Engineer: A phenylalanine on one strand of the target, endoribonuclease YbeY from Trichormus variabilis, offers its ring to our 63-residue minibinder.

The target sequence is: MVQVELDVQDCFLESSPEAAQASGYIDSQVSSATWEDWFHRWLEILDSSLPPAPSYEIGLRLTDDTEIQAINAQYRQQNKPTDVLAFAALEADLPQNPEMVAEPLYLGDIVVSINTAQRQAGQQEHSLSTELAWLTAHGLLHLLGWDHPDEESLIAMLQQQVVLLDAVGIKININY

The starting binder is: MRPVRPMPLFLRPRDPSRRPEIATLLGWDEDEDGRPLYVVERDGRLYYAGRDRPIEDLREIEQ

The predicted pose of the binder on its target:
């Protein structure tokens, strides 16, 4: 059984409760319990991609277009909003000695713009929760070293995202 | 300091009503007991940090 500690930081709601209400976010947000259930199930499916550890830790930051643009500019040199960013700790040269293995293995952080997720959910004609599942599953795969430099790897990654969403009861149609 | 590819760390304040802050992870060092200490940059200054430690517990590194 995979043990994961998910640290959810809803900065979109906390920064502007009035904007969150006006956009309908409050009625559509994913609960902490649901986030934890999703990531637990997803890591069980992705077990072969996990380095061995007694438990894992993931951060999830829900934010707006302004902040994600600033993060994208600073850490990706792309001064524009985006839907999701993933910062994989496994790709950093952090210590992996035996004393570190006794603590949860930090996998990294996923950052999502609620503004962009809301627009994309509308464009795709599905719920915000479906879009958030899609984006965070994509981010999780990046934390575990998946990438899509070519068409074949992109298709494989999209297919894995469909499997992850299906495991939590979300059916999604993709055209590729 | 043992450098890493820079990435953000999202540090929590002790007061949960305060918004988590972003610092840039630049690398790591070891404390007296051999445990890793993260080295982060925040507002042009360097600090020792721990992922489980509140933002108020950052220790500035003298340059």
């Amino acid at each position: 059984m995979v043990q994961v500690e998910l640290d959810v930081q809803d900065c979109f709601l906390e920064s502007s409760p009035e904007a969150a209400q006006a956009s309908g976010y409050i009625d559509s947000q994913v609960s902490s319990a649901t986030w934890e259930d999703w990531f637990h199930r997803w890591l069980e499916i992705l077990d072969s991609s996990l380095p061995p550890a007694p438990s894992y830790e993931i951060g999830l930051r829900l934010t707006d277009d302004t902040e994600i643009q600033a993060i994208n500019a600073q850490y990706r040199q792309q001064n524009k909003p985006t839907d999701v960013l993933a910062f994989a700790a496994l790709e950093a040269d952090l210590p992996q000695n035996p004393e570190m293995v006794a603590e949860p293995l930090y996998l990294g952080d996923i950052v999502v713009s609620i503004n962009t997720a809301q627009r994309q959910a509308g464009q795709q004609e599905h719920s915000l929760s479906t879009e958030l599942a899609w984006l965070t599953a994509h981010g999780l795969l990046h934390l575990l070293g998946w990438d899509h430099p070519d068409e074949e790897s992109l298709i494989a990654m999209l297919q894995q995202q469909v499997v992850l969403l299906d495991a939590v009861g979300i059916k999604i149609n993709i055209n590729y | 300091m043992r450098p890493v590819r820079p990435m953000p760390l999202f540090l929590r304040p002790r007061d949960p009503s305060r918004r988590p802050e972003i610092a840039t992870l630049l690398g790591w060092d070891e404390d007296e007991d051999g445990r890793p200490l993260y080295v982060v940059e925040r507002d042009g200054r360097l600090y020792y940090a721990g992922r489980d430690r509140p933002i108020e517990d950052l220790r500035e590194i003298e340059q």

Analyst: Every structure and binding change here is computed, not measured.

Engineer: The binder's strand residue Phe10 rests against target Arg61, Ile71, Asp109 and Val111, and its Leu25 against target Leu94. Does binding get worse or better with Phe10Met and Leu25Glu?

Analyst: Far worse, the model predicts, and the binder sits differently. Met10 trades target Ile71 for Phe87, while Glu25 finds no steady partner. A carboxylate probably suits Leu94 poorly, but either edit could be responsible.

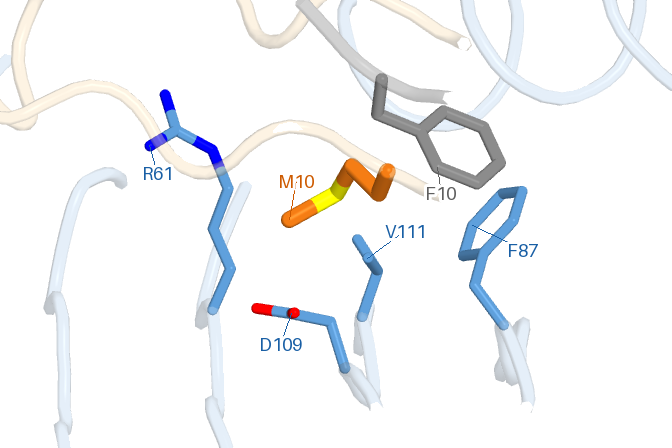
Phe10Met near target Arg61, Phe87, Asp109 and Val111, with the old binder laid onto the new pose, old side chain gray, new orange and target residues blue. Here and below, any dashes link polar atoms that lie close in one sampled model; the text counts only contacts that most of the models share.

Engineer: Our loop residue Val4 touches target Asp93. Our Trp28 hydrogen-bonds to that residue's backbone and covers Leu94 and Pro95. Judge Val4Tyr with Trp28Tyr: does binding drop?

Analyst: Yes, it is predicted to drop. Tyr28 keeps the packing but loses the hydrogen bond, and Tyr4 only grazes target Ala92. Binder Leu9 and Phe10 also lose contacts, so the cost may be spread out.

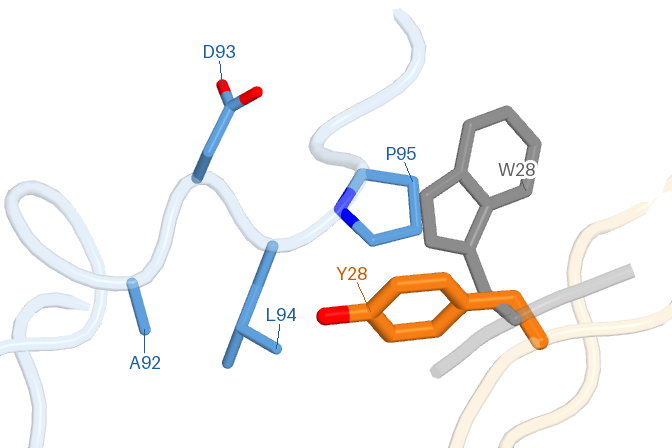
Trp28Tyr beside target Asp93, Leu94 and Pro95.

Engineer: Binder Pro36 lies against target Pro95 and Met100, while binder Ile61 has no steady contact. Are Pro36Ile and Ile61Val a help, a hindrance, or neither?

Analyst: Neither, by prediction. Ile36 loses Met100 but keeps Pro95, which may be enough, and Val61 stays uninvolved. The starting design remains the current lead.

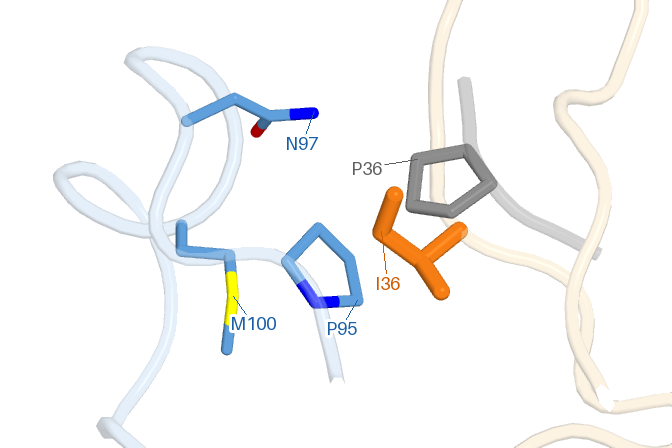
Pro36Ile near target Pro95 and Met100.

Engineer: Our Arg12 forms a salt bridge with target Asp7 and a hydrogen bond to Val8's backbone. Does Arg12His, with Phe10Gln at the Arg61 and Val111 patch, improve binding, or is it a liability?

Analyst: It's a predicted liability. Gln10 hydrogen-bonds to Arg61 but gives up its other partners. His12 touches target Gln9 and holds Asp7 by a hydrogen bond instead. Polar contacts may not repay the lost packing and charge pairing.

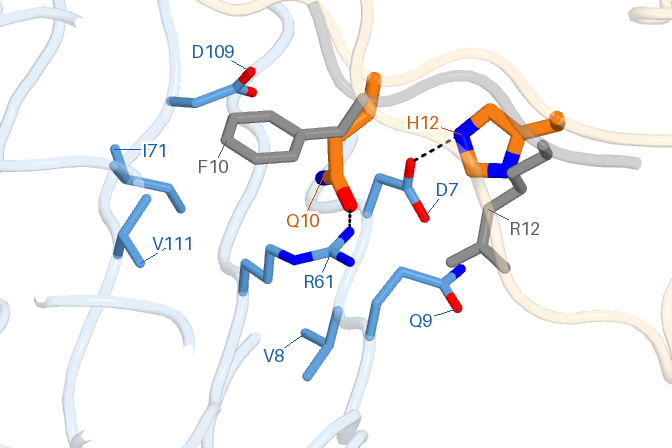
Phe10Gln and Arg12His near target Asp7, Gln9, Arg61 and Val111.

Engineer: Binder Asp52, in a loop, sits near the like charge of target Glu57, and binder Ile55 has no steady contact. Worse or better with Asp52Arg and Ile55Leu?

Analyst: Better, according to the model, and this becomes the current lead. Arg52 forms salt bridges with target Glu5 and Glu57 and leans on Glu103 and Pro104. Binder Arg12 and Arg53 now pair with Glu57 too. Turning repulsion into attraction is the likely reason, though Leu55, still without contacts, could contribute.

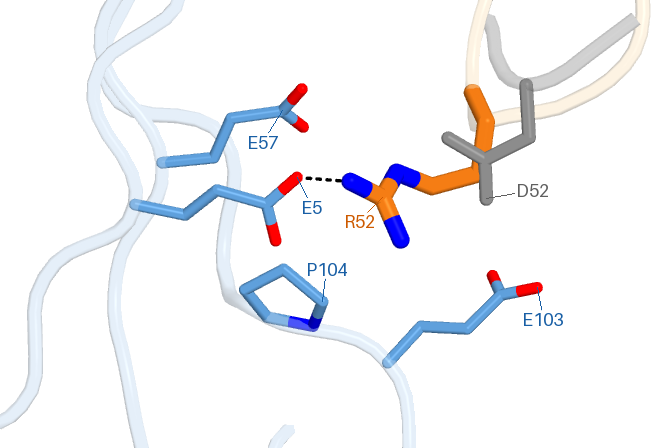
Asp52Arg among target Glu5, Glu57, Glu103 and Pro104.

Engineer: Our Arg12 now pairs with target Glu5, Asp7 and Glu57, while our Ala23 brushes Tyr75. Does binding drop with Arg12Lys and Ala23Tyr?

Analyst: No, it is expected to hold steady. Lys12 keeps only the Asp7 bridge, and Tyr23 still just brushes Tyr75. A positive charge may matter more here than the number of bridges.

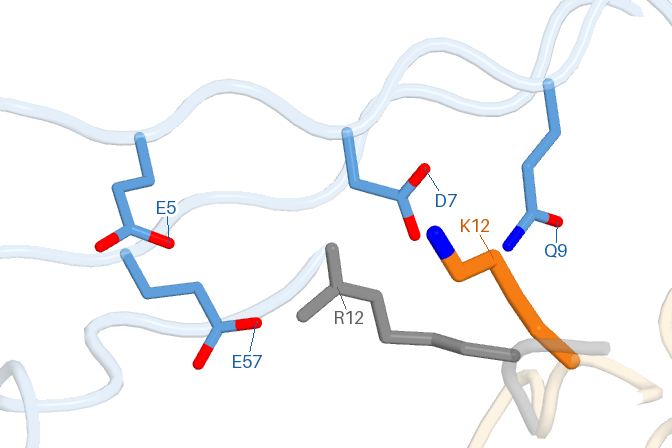
Arg12Lys near target Glu5, Asp7 and Glu57.

Engineer: Binder Pro8 nestles against target Tyr75 and Phe87, and Val4 touches Asp93. What is your verdict on Val4Leu with Pro8Ile?

Analyst: A large hindrance in the model, which cannot place this candidate reliably. Proline's compact, rigid ring may suit those aromatics, but there are no dependable contacts to confirm that.

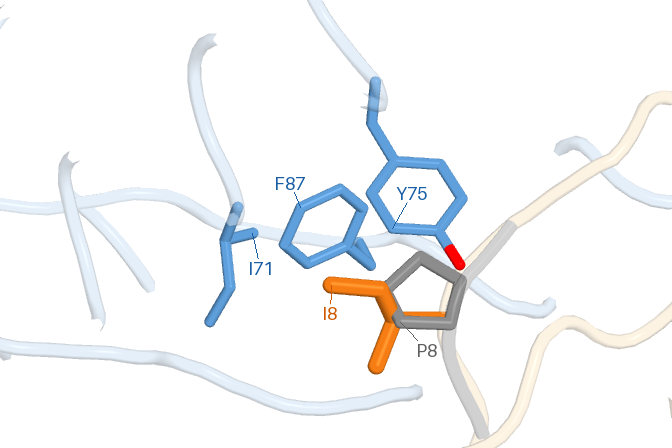
Pro8Ile with target Ile71, Tyr75 and Phe87.

Engineer: Our Leu11 skims target Gln9, and our Arg51 forms a salt bridge with Glu103. Do Leu11Lys and Arg51His improve binding, or are they a liability?

Analyst: A liability, as computed. Lys11 remains marginal, His51 hardly reaches Glu103, and binder Arg12 loses target Glu57. Shorter and mostly neutral, histidine probably serves this acidic patch less well.

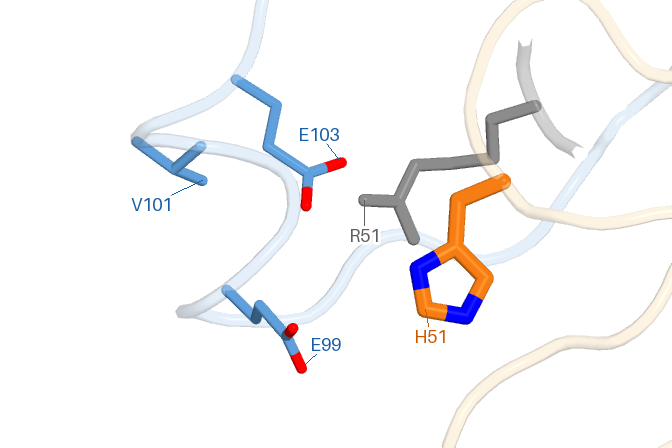
Arg51His near target Val101 and Glu103.

Engineer: Binder Tyr38, on a strand, presses against target Leu94, next to Val4's partner Asp93. Worse or better with Val4Ile and Tyr38Ala?

Analyst: Far worse, the prediction says. Ala38 loses Leu94, as does binder Leu25, and Ile4 only grazes target Ala92. Removing the ring plausibly undoes a hydrophobic cluster, though Ile4 may share the blame.

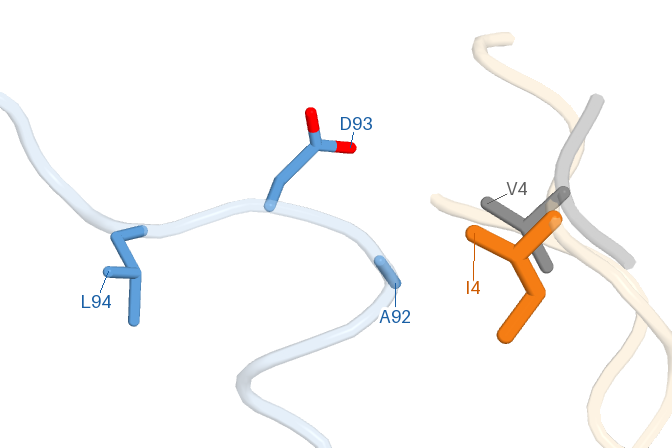
Val4Ile near target Ala92, Asp93 and Leu94.

Engineer: Our Met7 lies on target Phe87, and our Gln63 has no steady partner. Judge Met7Arg with Gln63Pro: does binding drop?

Analyst: No, modelled binding holds steady. Arg7 keeps Phe87, hydrogen-bonds to target Tyr106 and the backbone of Phe87 and Ala88, and pairs with Asp109. Pro63 adds no contact. The cost of drawing a charge out of water may cancel those gains.

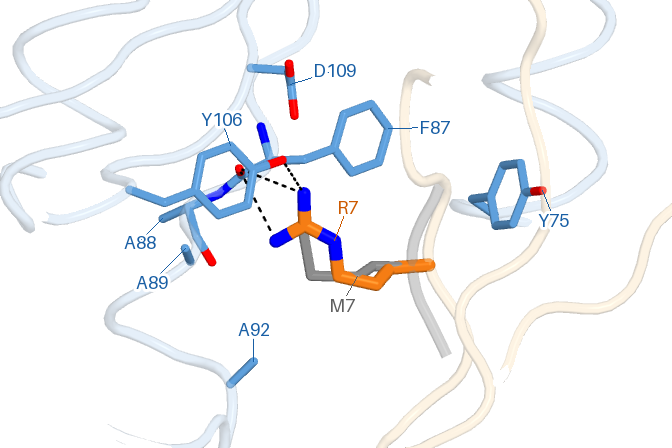
Met7Arg near target Phe87, Ala88, Tyr106 and Asp109.

Engineer: Binder Leu25 covers target Leu94, and Arg52 bridges Glu5 and Glu57. Are Leu25Ala and Arg52Ser a help, a hindrance, or neither?

Analyst: A predicted hindrance. Neither small side chain holds a partner. Binder Val4 and Met7 pick up Leu94, apparently without making up for the lost packing and salt bridges.

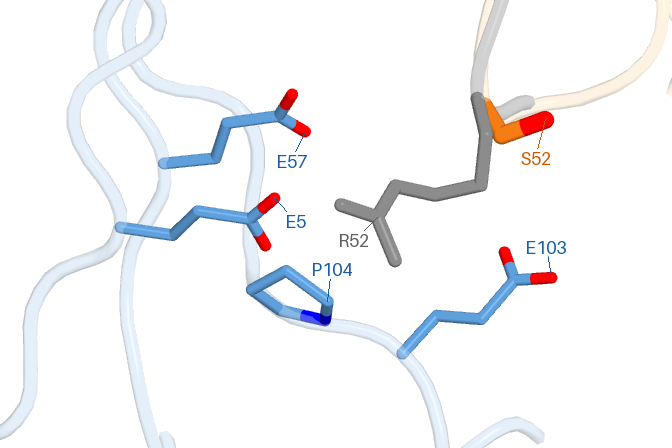
Arg52Ser near target Glu5, Glu57, Glu103 and Pro104.

Engineer: Our Trp28 contacts target Asp93, Leu94 and Pro95, and our Arg51 pairs with Glu103. Does Trp28Tyr with Arg51Ser improve binding, or is it a liability?

Analyst: The model makes it a liability. Tyr28 keeps only Pro95, and Ser51 has no partner. As with His51, binder Arg12 loses target Glu57, hinting that Arg51 supports the wider charge network.

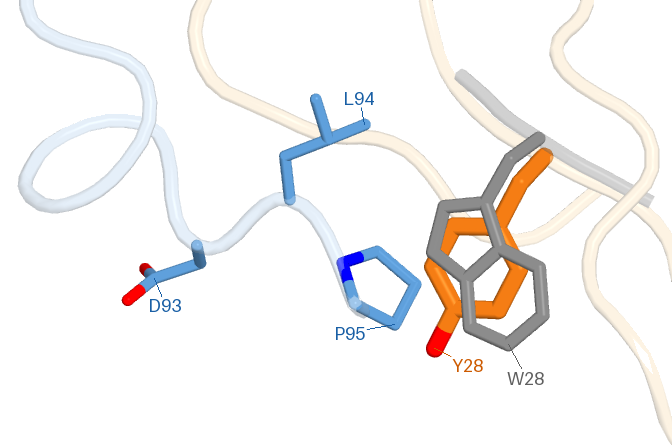
Trp28Tyr beside target Asp93, Leu94 and Pro95.

Engineer: Binder Arg19, in a loop, lightly touches target Glu14 and Ser15, while Leu25 sits on Leu94. Worse or better with Arg19Tyr and Leu25Tyr?

Analyst: Predicted to be far worse, with no trustworthy placement. Tyrosine might crowd the space by Leu94, but the contacts cannot tell us.

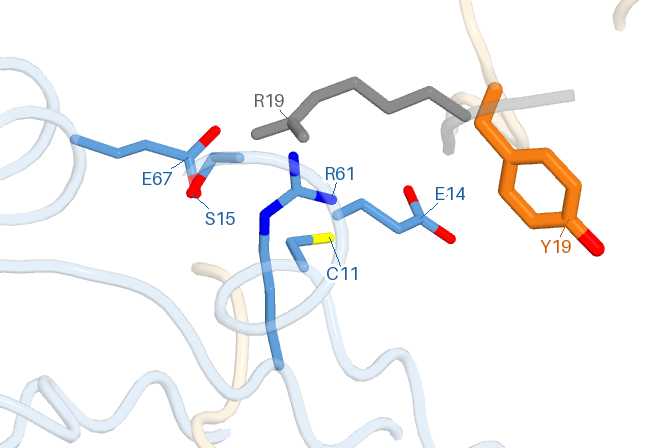
Arg19Tyr near target Glu14, Ser15 and Glu67, with the variant laid onto the earlier design's pose.

Engineer: Our loop residues Arg5 and Pro54 have no steady target contact. Does binding drop with Arg5Pro and Pro54Tyr?

Analyst: No, predicted binding climbs, so this becomes the current lead. Neither new residue engages the target, and the only added contact is binder Arg51 against target Val101. That hardly explains the gain; a change in loop shape or stiffness is one possibility.

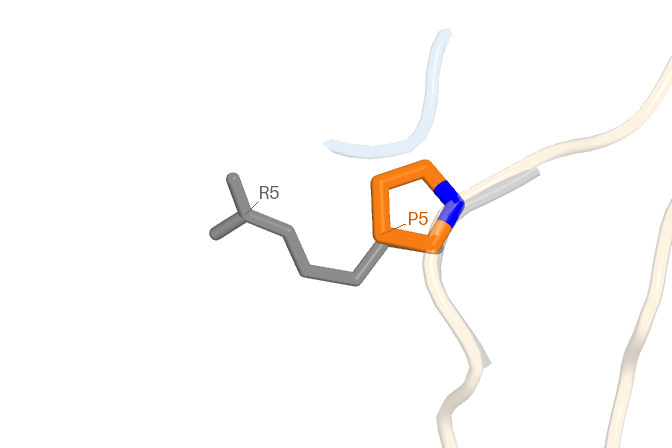
Arg5Pro, with no target residue close enough to be drawn.

Engineer: In this lead, binder Met7 lies on target Phe87 and Trp28 touches only Pro95. Your verdict on Met7Arg with Trp28Tyr?

Analyst: Neither help nor hindrance, as modelled. Arg7 keeps Phe87, touches Ala92 and again makes backbone hydrogen bonds, while Tyr28 keeps Pro95. Tyrosine seems adequate here, which casts suspicion on its earlier companions, Val4Tyr and Arg51Ser, although the lead has changed.

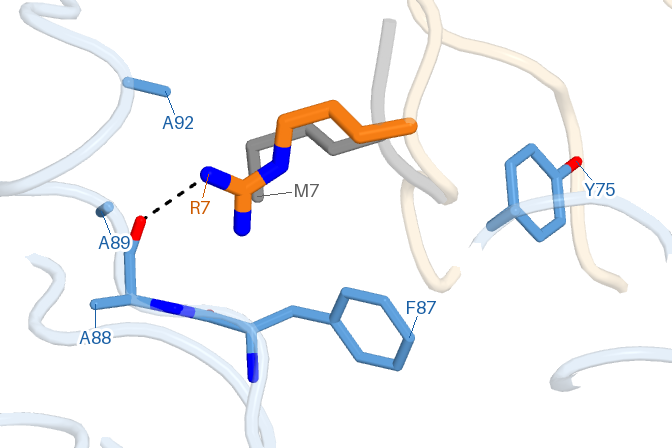
Met7Arg near target Phe87, Ala88 and Ala92.

Engineer: Our Leu25 still covers target Leu94, and Arg52 still bridges Glu5 and Glu57. Do Leu25Ala and Arg52Ser improve this lead, or are they a liability?

Analyst: A predicted liability again. Ala25 loses Leu94, and Ser52 merely skims Glu103. Binder Met7 also loses target Phe87, and Arg12 its Asp7 bridge, so these side chains may help seat the whole binder.

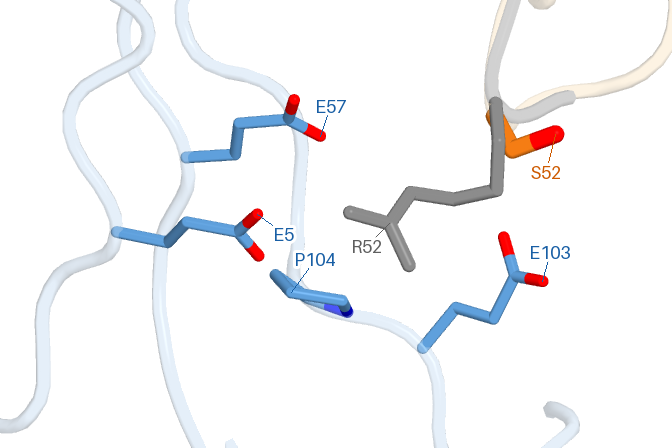
Arg52Ser near target Glu5, Glu57 and Glu103.

Engineer: Which candidate is best overall?

Analyst: The one carrying Arg5Pro, Asp52Arg, Pro54Tyr and Ile55Leu. It is predicted to bind far better than the start, with a confidently modelled interface.

Its sequence is: MRPVPPMPLFLRPRDPSRRPEIATLLGWDEDEDGRPLYVVERDGRLYYAGRRRYLEDLREIEQ

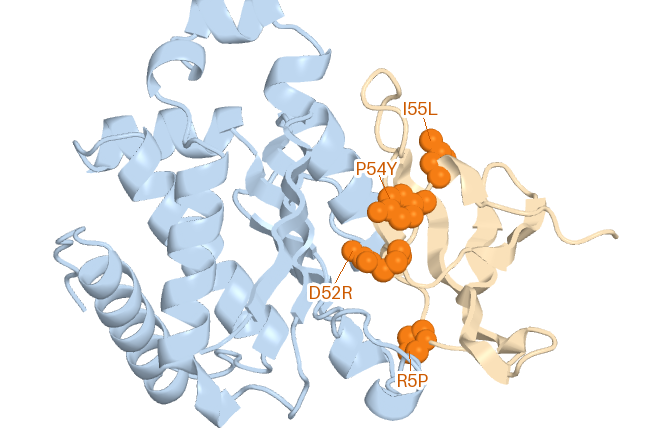
The final complex, target pale blue and binder pale orange, with side chains that differ from the start as orange spheres.

Engineer: So what does this target want from a binder?

Analyst: The predictions favor positive side chains facing its Glu5, Asp7, Glu57 and Glu103: arginine at binder positions 51, 52 and 53, and arginine or lysine at 12. They also favor hydrophobic packing, with binder Pro8 against target Tyr75 and Phe87, Phe10 over Phe87 and Val111, Leu25 and Tyr38 around Leu94, and an aromatic ring at 28 against Pro95. Binder Thr24 supplies hydrogen bonds to target Gln74 and Tyr75, though no edit tests it. Positions 7 and 36 appear more forgiving.

Since the edits come in pairs, single-residue lessons are inferences. Still, the predictions argue against an acid near target Glu57, neutral replacements for the binder's Arg12, Arg51 or Arg52, enlarging its Val4, replacing its Pro8 or Phe10, and disturbing the hydrophobic cover on target Leu94.